# Refining a nanobody against an Aha1-like domain

The target was an Activator of Hsp90 ATPase homologue 1/2-like C-terminal domain-containing protein from Bacteroidota. Its binding site spanned helices, strands and loops, mixing aromatic and aliphatic side chains with serines and charged residues.

Target sequence: MSEGKYVKQSYQFNASVADVWDALINPEKTRQYMFGCDPVTGWIPGEALDWVGAEDGITYVKGKLVQFDPPFIFSMTTYDPSAPIQDDYHVVGEYKLSHENGITTMEISQGDFSKVTNGDERFEEAKKSWKSAMEVFRKVVES

Starting nanobody (VHH): EVQLVESGGGLVQAGGSLRLSCVASGITFGLLKMAWYRQPPGNERDWVATIFFQSTYYADSVKGRFTVSRDNAKNTLYLQMNSLEPEDTATYYCWDALYRIWGQGTLVTVSS

In silico complex, binder last:
């Protein structure tokens, strides 16, 4: 059986769904854990969603908004516009929120890295980058 | 606690080369977006170069002369500076975008 290559991580926060959701979409929050970047988009599925450095104006990541179902689901395609080789397929990142017993759970999925150039290396890097970013994200939402 | 420490600055004649290092300590998961800035005497801090995952970006004034690179096994960011000009004289600072911290800076003086 063939299986794709997806980062899957789950995080729990002592915070409301609304607060966690705000941190996912609010540039003042995203700058803190998304490497200083703002999401630049009209928040309409199918349209562009770019990640732009707030201080330098550089577009670091481009993509499209795939699903936007506040405050529960946010997914987008992502790619590096400066990469020398551009794949036809772009990985999809997804946040899925739920709430139970006073805890907000965020399920993170990103893939399929088996369909992109240097997918194994990018998969391993993505796993580490999510862990690093989420350590900062926790401080943002729980403080 | 994450800390950044720059080194490798010094006095060099125009046309020369220097390699700056920025060693990070207290990190758990690696360095993903880092930058070099510089502050010429009496002036504002200017962006020099950024490394973001596998991509590099440069200010026009240094493009082709400077190279930013990273060794994640050593938690170290580098700036290779070639064909140095007196206008490159500045204190050079390392910046990490995730932890939002600066190093202490290292002075580079380029004499004519």
């Amino acid at each position: 059986m063939s299986e794709g290559k997806y980062v899957k991580q789950s995080y729990q926060f002592n915070a409301s769904v609304a607060d966690v959701w705000d941190a996912l979409i609010n540039p003042e929050k995203t700058r803190q854990y998304m490497f200083g970047c703002d999401p630049v988009t009209g928040w309409i599925p199918g349209e562009a969603l770019d990640w732009v450095g707030a201080e330098d104006g550089i577009t670091y990541v481009k993509g499209k908004l795939v699903q936007f179902d506040p405050p529960f689901i946010f997914s987008m395609t992502t790619y590096d516009p400066s990469a020398p080789i551009q794949d036809d397929y772009h990985v999809v990142g997804e946040y899925k929120l739920s709430h139970e017993n006073g805890i907000t759970t965020m399920e993170i999925s990103q893939g399929d890295f088996s369909k992109v150039t240097n997918g194994d290396e990018r998969f391993e890097e993505a796993k580490k980058s999510w862990k690093s970013a989420m350590e900062v994200f926790r401080k943002v939402v729980e403080s | 606690e994450v800390q950044l420490v720059e080194s490798g600055g010094g006095l060099v004649q125009a046309g020369g080369s220097l390699r700056l290092s920025c060693v990070a300590s207290g990190i758990t998961f690696g360095l993903l977006k880092m930058a070099w800035y510089r502050q010429p005497p009496g002036n504002e801090r200017d962006w020099v170069a950024t490394i973001f995952f596998q991509s590099t970006y440069y200010a026009d004034s240094v493009k082709g002369r400077f190279t930013v690179s990273r060794d994640n096994a050593k938690n170290t960011l580098y700036l290779q500076m070639n064909s140095l000009e007196p206008e490159d004289t500045a204190t050079y600072y390392c910046w990490d975008a995730l932890y939002r911290i600066w190093g202490q800076g290292t002075l580079v003086t380029v004499s004519s």

Every structure here was predicted, and every binding outcome was computed from those models rather than measured. Residues are numbered sequentially along each chain, without an antibody numbering scheme. Each trial changed the running best, initially the starting nanobody, and was compared with it.

## The binding loops around target Phe35 and Tyr60

Trial 1 combined Phe52→Leu and Phe53→Met in CDR2, and predicted binding was far weaker. Binder Phe52 had rested against target Tyr60 and Val61, and Phe53 against target Glu125 and Ser129. Both replacements were hydrophobic but lacked a flat ring, so shape may have mattered. The variant could not be placed reliably on the target, leaving its contacts unknown.

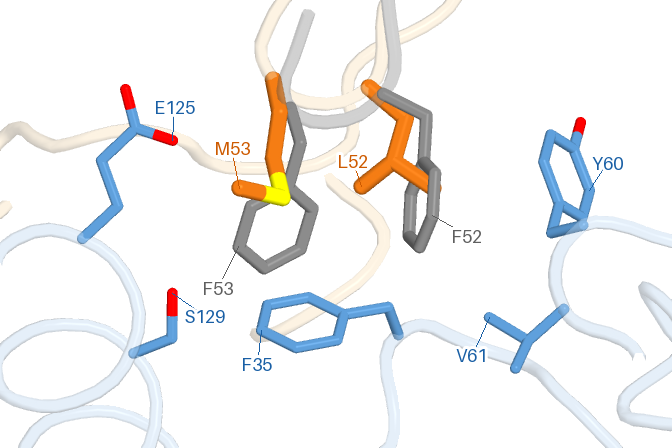
Phe52→Leu and Phe53→Met near target Tyr60, Val61, Glu125 and Ser129, with old side chains gray, new ones orange and target residues blue. The close-ups each come from a single predicted structure, whose polar contacts are dashed; the text follows the consensus of the predictions, so the two can differ.

Trial 2, Lys33→Ile with Phe53→Tyr, scored far below the running best. In CDR1, Lys33 had lain against target Phe35 and Tyr60 while hydrogen-bonding to the Phe35 backbone. Lysine offers a hydrocarbon stem with a donor at its tip, whereas isoleucine's side chain cannot make that bond. This was a plausible cost, but no dependable model of the complex emerged to check it.

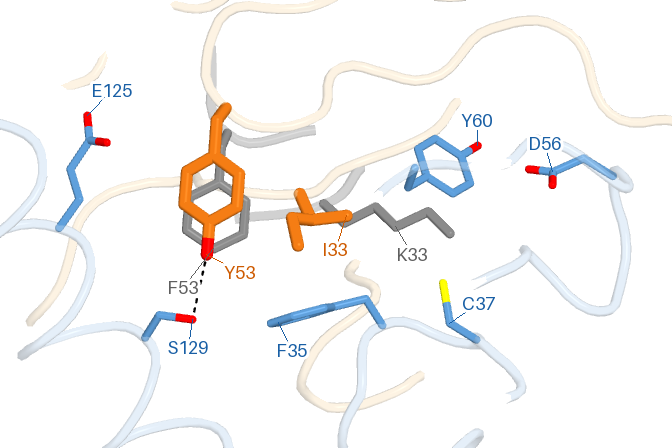
Lys33→Ile and Phe53→Tyr with target Phe35, Tyr60, Glu125 and Ser129.

In trial 3, Leu98→Ile in CDR3 was predicted to be deleterious. Leucine had reached target Tyr33, Phe35, Ser132 and Val136, of which isoleucine kept only Phe35 and Ser132. Branching closer to the backbone probably fitted this patch less well. Binder Phe53 also lost target Ser129, and new contacts from binder Gln54 to target Glu125 and binder Arg100 to target Gln32 did not compensate.

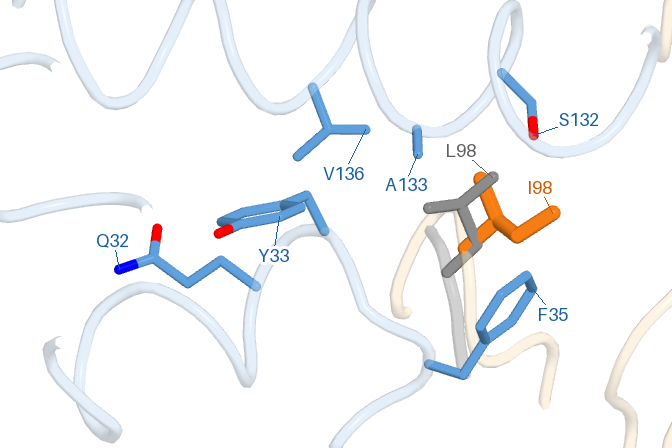
Leu98→Ile among target Tyr33, Phe35, Ser132 and Val136.

Trial 4 made Tyr57→Gln in CDR2, a change expected to hurt. The tyrosine had lain against target Ile58, Tyr60 and Ser82 and hydrogen-bonded to that serine. Glutamine retained only Ile58, suggesting that a flexible amide could not replace a broad ring with a well-placed hydroxyl.

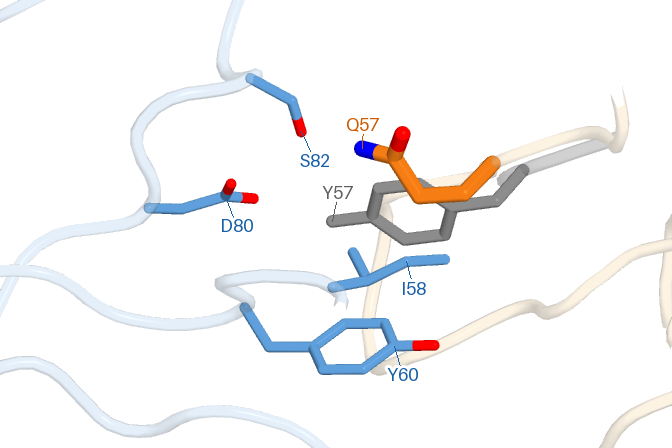
Tyr57→Gln beside target Ile58, Tyr60 and Ser82.

With Leu32→Lys and Phe53→Arg, the trial 5 design was predicted to bind worse. Binder Lys32 preserved leucine's contacts with target Phe35 and Ser129 and added a hydrogen bond to the serine. Arg53, however, found no lasting partner, although the ring it replaced had touched the target's acidic Glu125. Lost packing was the likelier cost, and a nearby opposite charge did not guarantee a salt bridge.

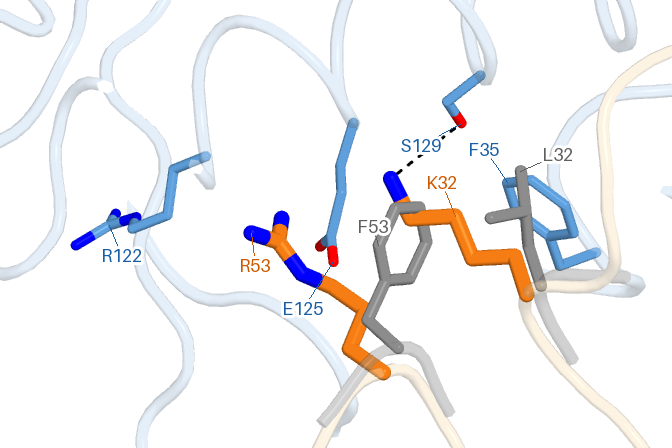
Leu32→Lys and Phe53→Arg with target Phe35, Glu125 and Ser129.

Trial 6 tested Phe53→Tyr alone, and predicted binding was weaker. Tyrosine stayed against target Glu125 and traded packing on Ser129 for a hydrogen bond, while binder Phe52 lost target Val61. Accommodating the hydroxyl may have disturbed the neighbouring ring. The setback was smaller than in trial 2, implying that Lys33→Ile had added harm there.

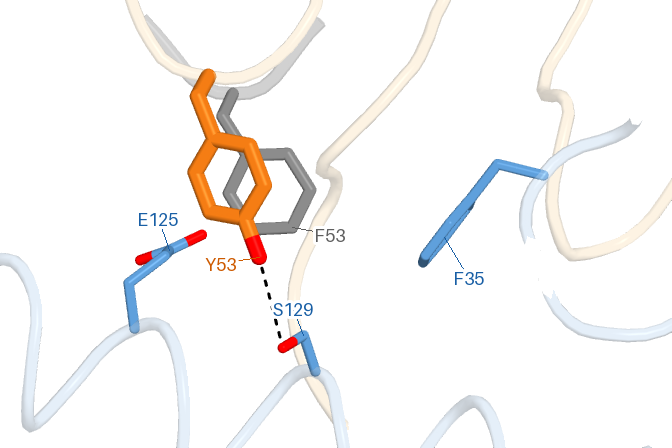
Phe53→Tyr beside target Phe35, Glu125 and Ser129.

Trial 7 paired Phe52→Arg with Leu98→Arg and scored below the running best. The nanobody settled into a different pose. Arg52 gave up target Tyr60 and Val61 for a salt bridge with Asp80 and a hydrogen bond to Ser82. Arg98 lost leucine's broad packing and only grazed target Phe35, Glu55 and Asp56. The new polar bonds apparently did not repay the hydrophobic contact lost.

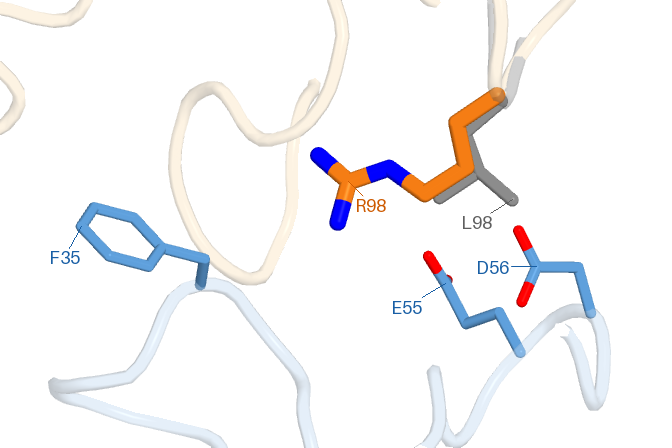
Leu98→Arg near target Phe35, Glu55 and Asp56, with the old binder laid onto the new pose.

## CDR1, CDR3 and the target's helices

Trial 8 paired Gly30→Asp with Ala97→Tyr and scored above the starting design, becoming the running best. Binder Gly30 had lacked a steady partner, and aspartate brushed target Lys128. Tyr97 met target Phe35, as alanine had, but offered a larger surface. Elsewhere, binder Trp47 gained target Asp56 and binder Arg100 gained target Gln32, while binder Phe52 and Tyr57 lost packing against target Val61 and Ser82, respectively. Aromatic packing or charge attraction could have helped, but neither change was tested alone.

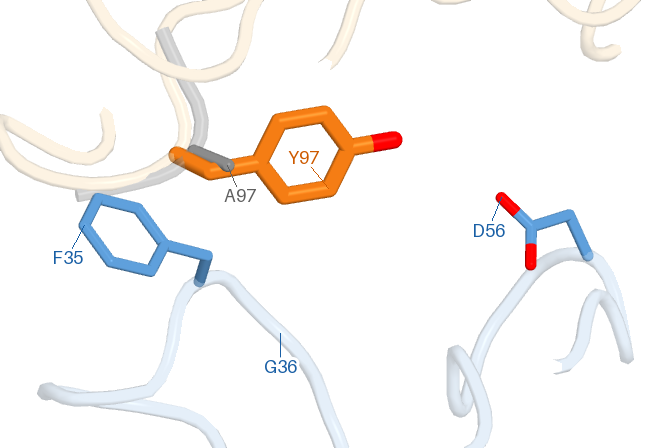
Ala97→Tyr beside target Phe35, Gly36 and Asp56.

In trial 9, Phe29→Tyr and Phe52→Leu were together predicted to be deleterious. Binder Phe29 had lain along target Ser132 and Glu135, whereas tyrosine merely skimmed Ser132 and Val136. Binder Phe52 had been resting on target Phe35 and Tyr60, but leucine scarcely reached Tyr60. Looser packing at either position could have explained the result.

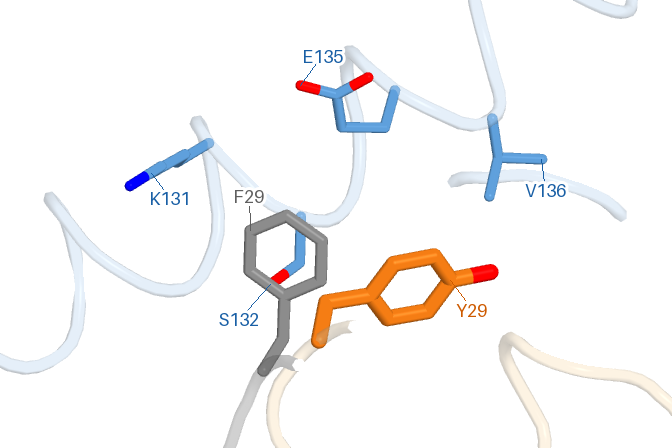
Phe29→Tyr near target Ser132, Glu135 and Val136.

Trial 10 introduced Phe52→Ile and Arg100→Pro, and the design was predicted to bind far worse. Like leucine, Ile52 made only glancing contact with target Tyr60. Pro100 lost arginine's contact with target Gln32, and its constrained backbone may also have distorted CDR3.

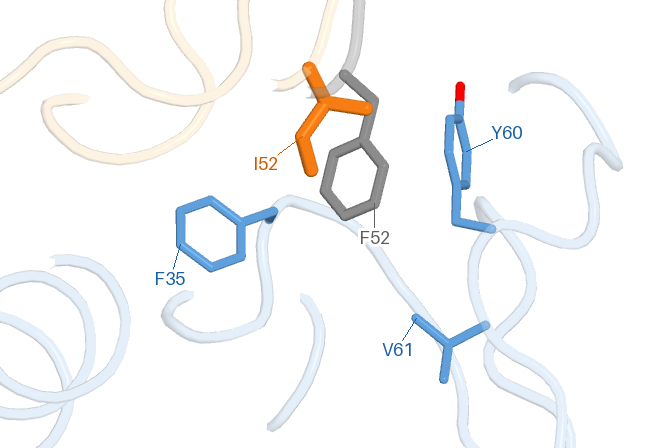
Phe52→Ile beside target Phe35, Tyr60 and Val61.

Trial 11 introduced Leu32→Tyr, and predicted binding was far stronger, so the change was carried forward. Tyrosine touched target Phe35 and Ser129, just as leucine had, and binder Phe52 regained target Val61. The contacts alone hardly explained so large a gain. Perhaps the ring filled the space beside target Phe35 more completely.

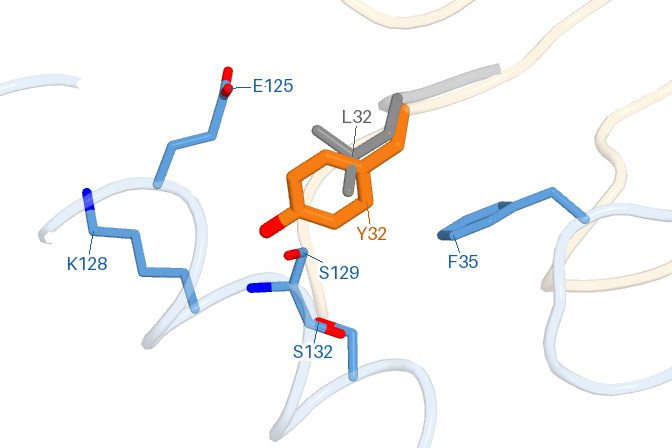
Leu32→Tyr among target Phe35, Lys128 and Ser129.

## From target Gln32 across to Tyr60

The changes in trial 12, Leu98→Met and Arg100→His, were expected to hurt. Methionine kept leucine's target partners, now Tyr33, Phe35, Ser132, Ala133 and Val136. Histidine stayed against target Gln32, and binder Phe53 even gained target Phe35. These contacts did not account for the decline, though holding a flexible methionine still can carry a cost.

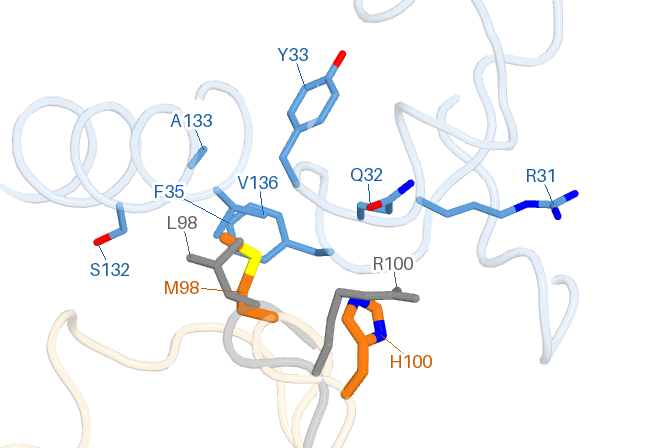
Leu98→Met and Arg100→His with target Gln32, Tyr33, Phe35 and Val136.

Trial 13, Lys33→Leu with Tyr97→Leu, scored far below the running best. Both leucines touched target Phe35, but lysine's backbone hydrogen bond and its contact with target Tyr60 disappeared. Binder Tyr32 also lost target Phe35 and Ser129, and binder Phe29 lost target Ser132. CDR1 seemed to have loosened, outweighing a new hydrogen bond from binder Thr50 to target Tyr60 and new packing of binder Phe53 on target Phe35.

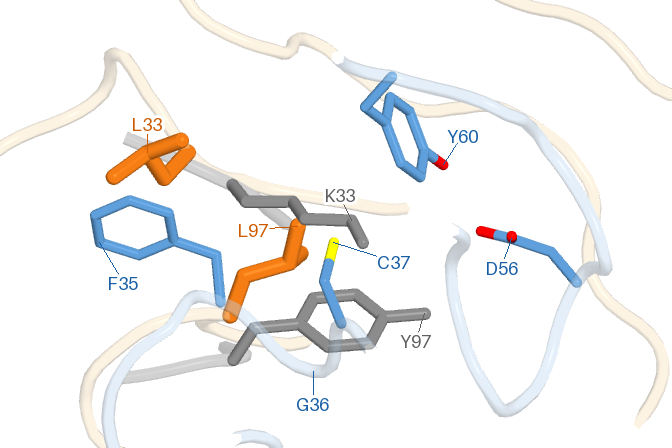
Lys33→Leu and Tyr97→Leu near target Phe35, Gly36 and Tyr60.

In trial 14, Thr50→Val and Arg100→Gln were predicted to be beneficial as a pair, and both joined the running best. Valine kept threonine's contact with target Tyr60, with a methyl in place of the hydroxyl. Glutamine stayed against target Gln32 and added a hydrogen bond to its backbone, while binder Phe53 gained target Phe35. The more hydrophobic contact, the new bond or both may have contributed.

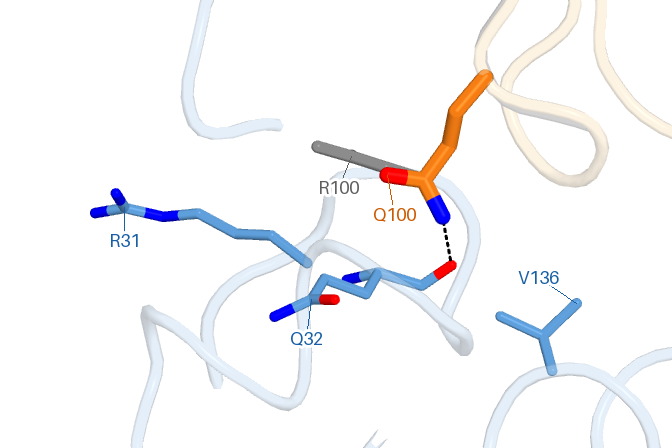
Arg100→Gln beside target Arg31, Gln32 and Val136.

Trial 15 combined Lys33→Ile and Phe53→Gly, and predicted binding was much weaker. The changes removed lysine's bond to the target Phe35 backbone and a ring that had covered target Phe35, Glu125 and Ser129. Those losses probably mattered, although the variant's placement was too uncertain to reveal new contacts.

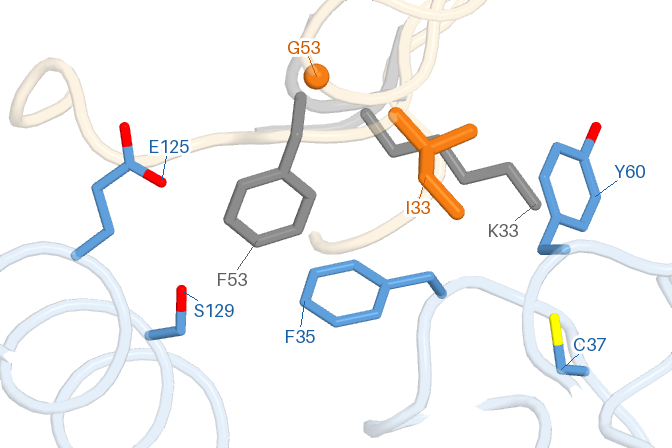
Lys33→Ile and Phe53→Gly with target Phe35, Tyr60, Glu125 and Ser129.

## The whole interface

The best design overall came from trial 14 and carried Gly30→Asp, Leu32→Tyr, Thr50→Val, Ala97→Tyr and Arg100→Gln. Its interface was modelled with confidence, and it was predicted to bind far better than the starting nanobody.

Final sequence: EVQLVESGGGLVQAGGSLRLSCVASGITFDLYKMAWYRQPPGNERDWVAVIFFQSTYYADSVKGRFTVSRDNAKNTLYLQMNSLEPEDTATYYCWDYLYQIWGQGTLVTVSS

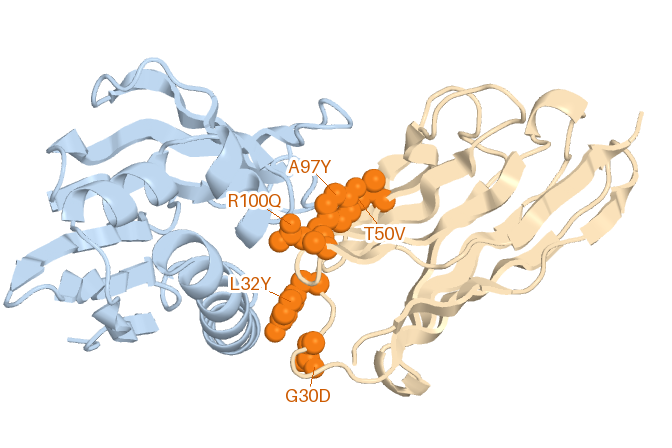
The final complex, with the target pale blue, the binder pale orange and side chains that differ from the start as orange spheres.

The predictions favored a binder that surrounded target Phe35 and Tyr60 with well-fitted rings. On the binder, single changes supported tyrosine at 32, phenylalanine at 53, tyrosine at 57 and leucine at 98. Paired changes pointed, less directly, to keeping Phe52 for its packing and Lys33 for its bond to the target backbone. Asp30 with Tyr97, and Val50 with Gln100, were favored only as pairs.

The predictions disfavored designs with aliphatic replacements at binder positions 33 or 52, arginine in place of the hydrophobic residues at 52, 53 or 98, or proline at 100. Even close substitutes were costly at 53 and 98, and new polar bonds did not rescue designs that gave up packing.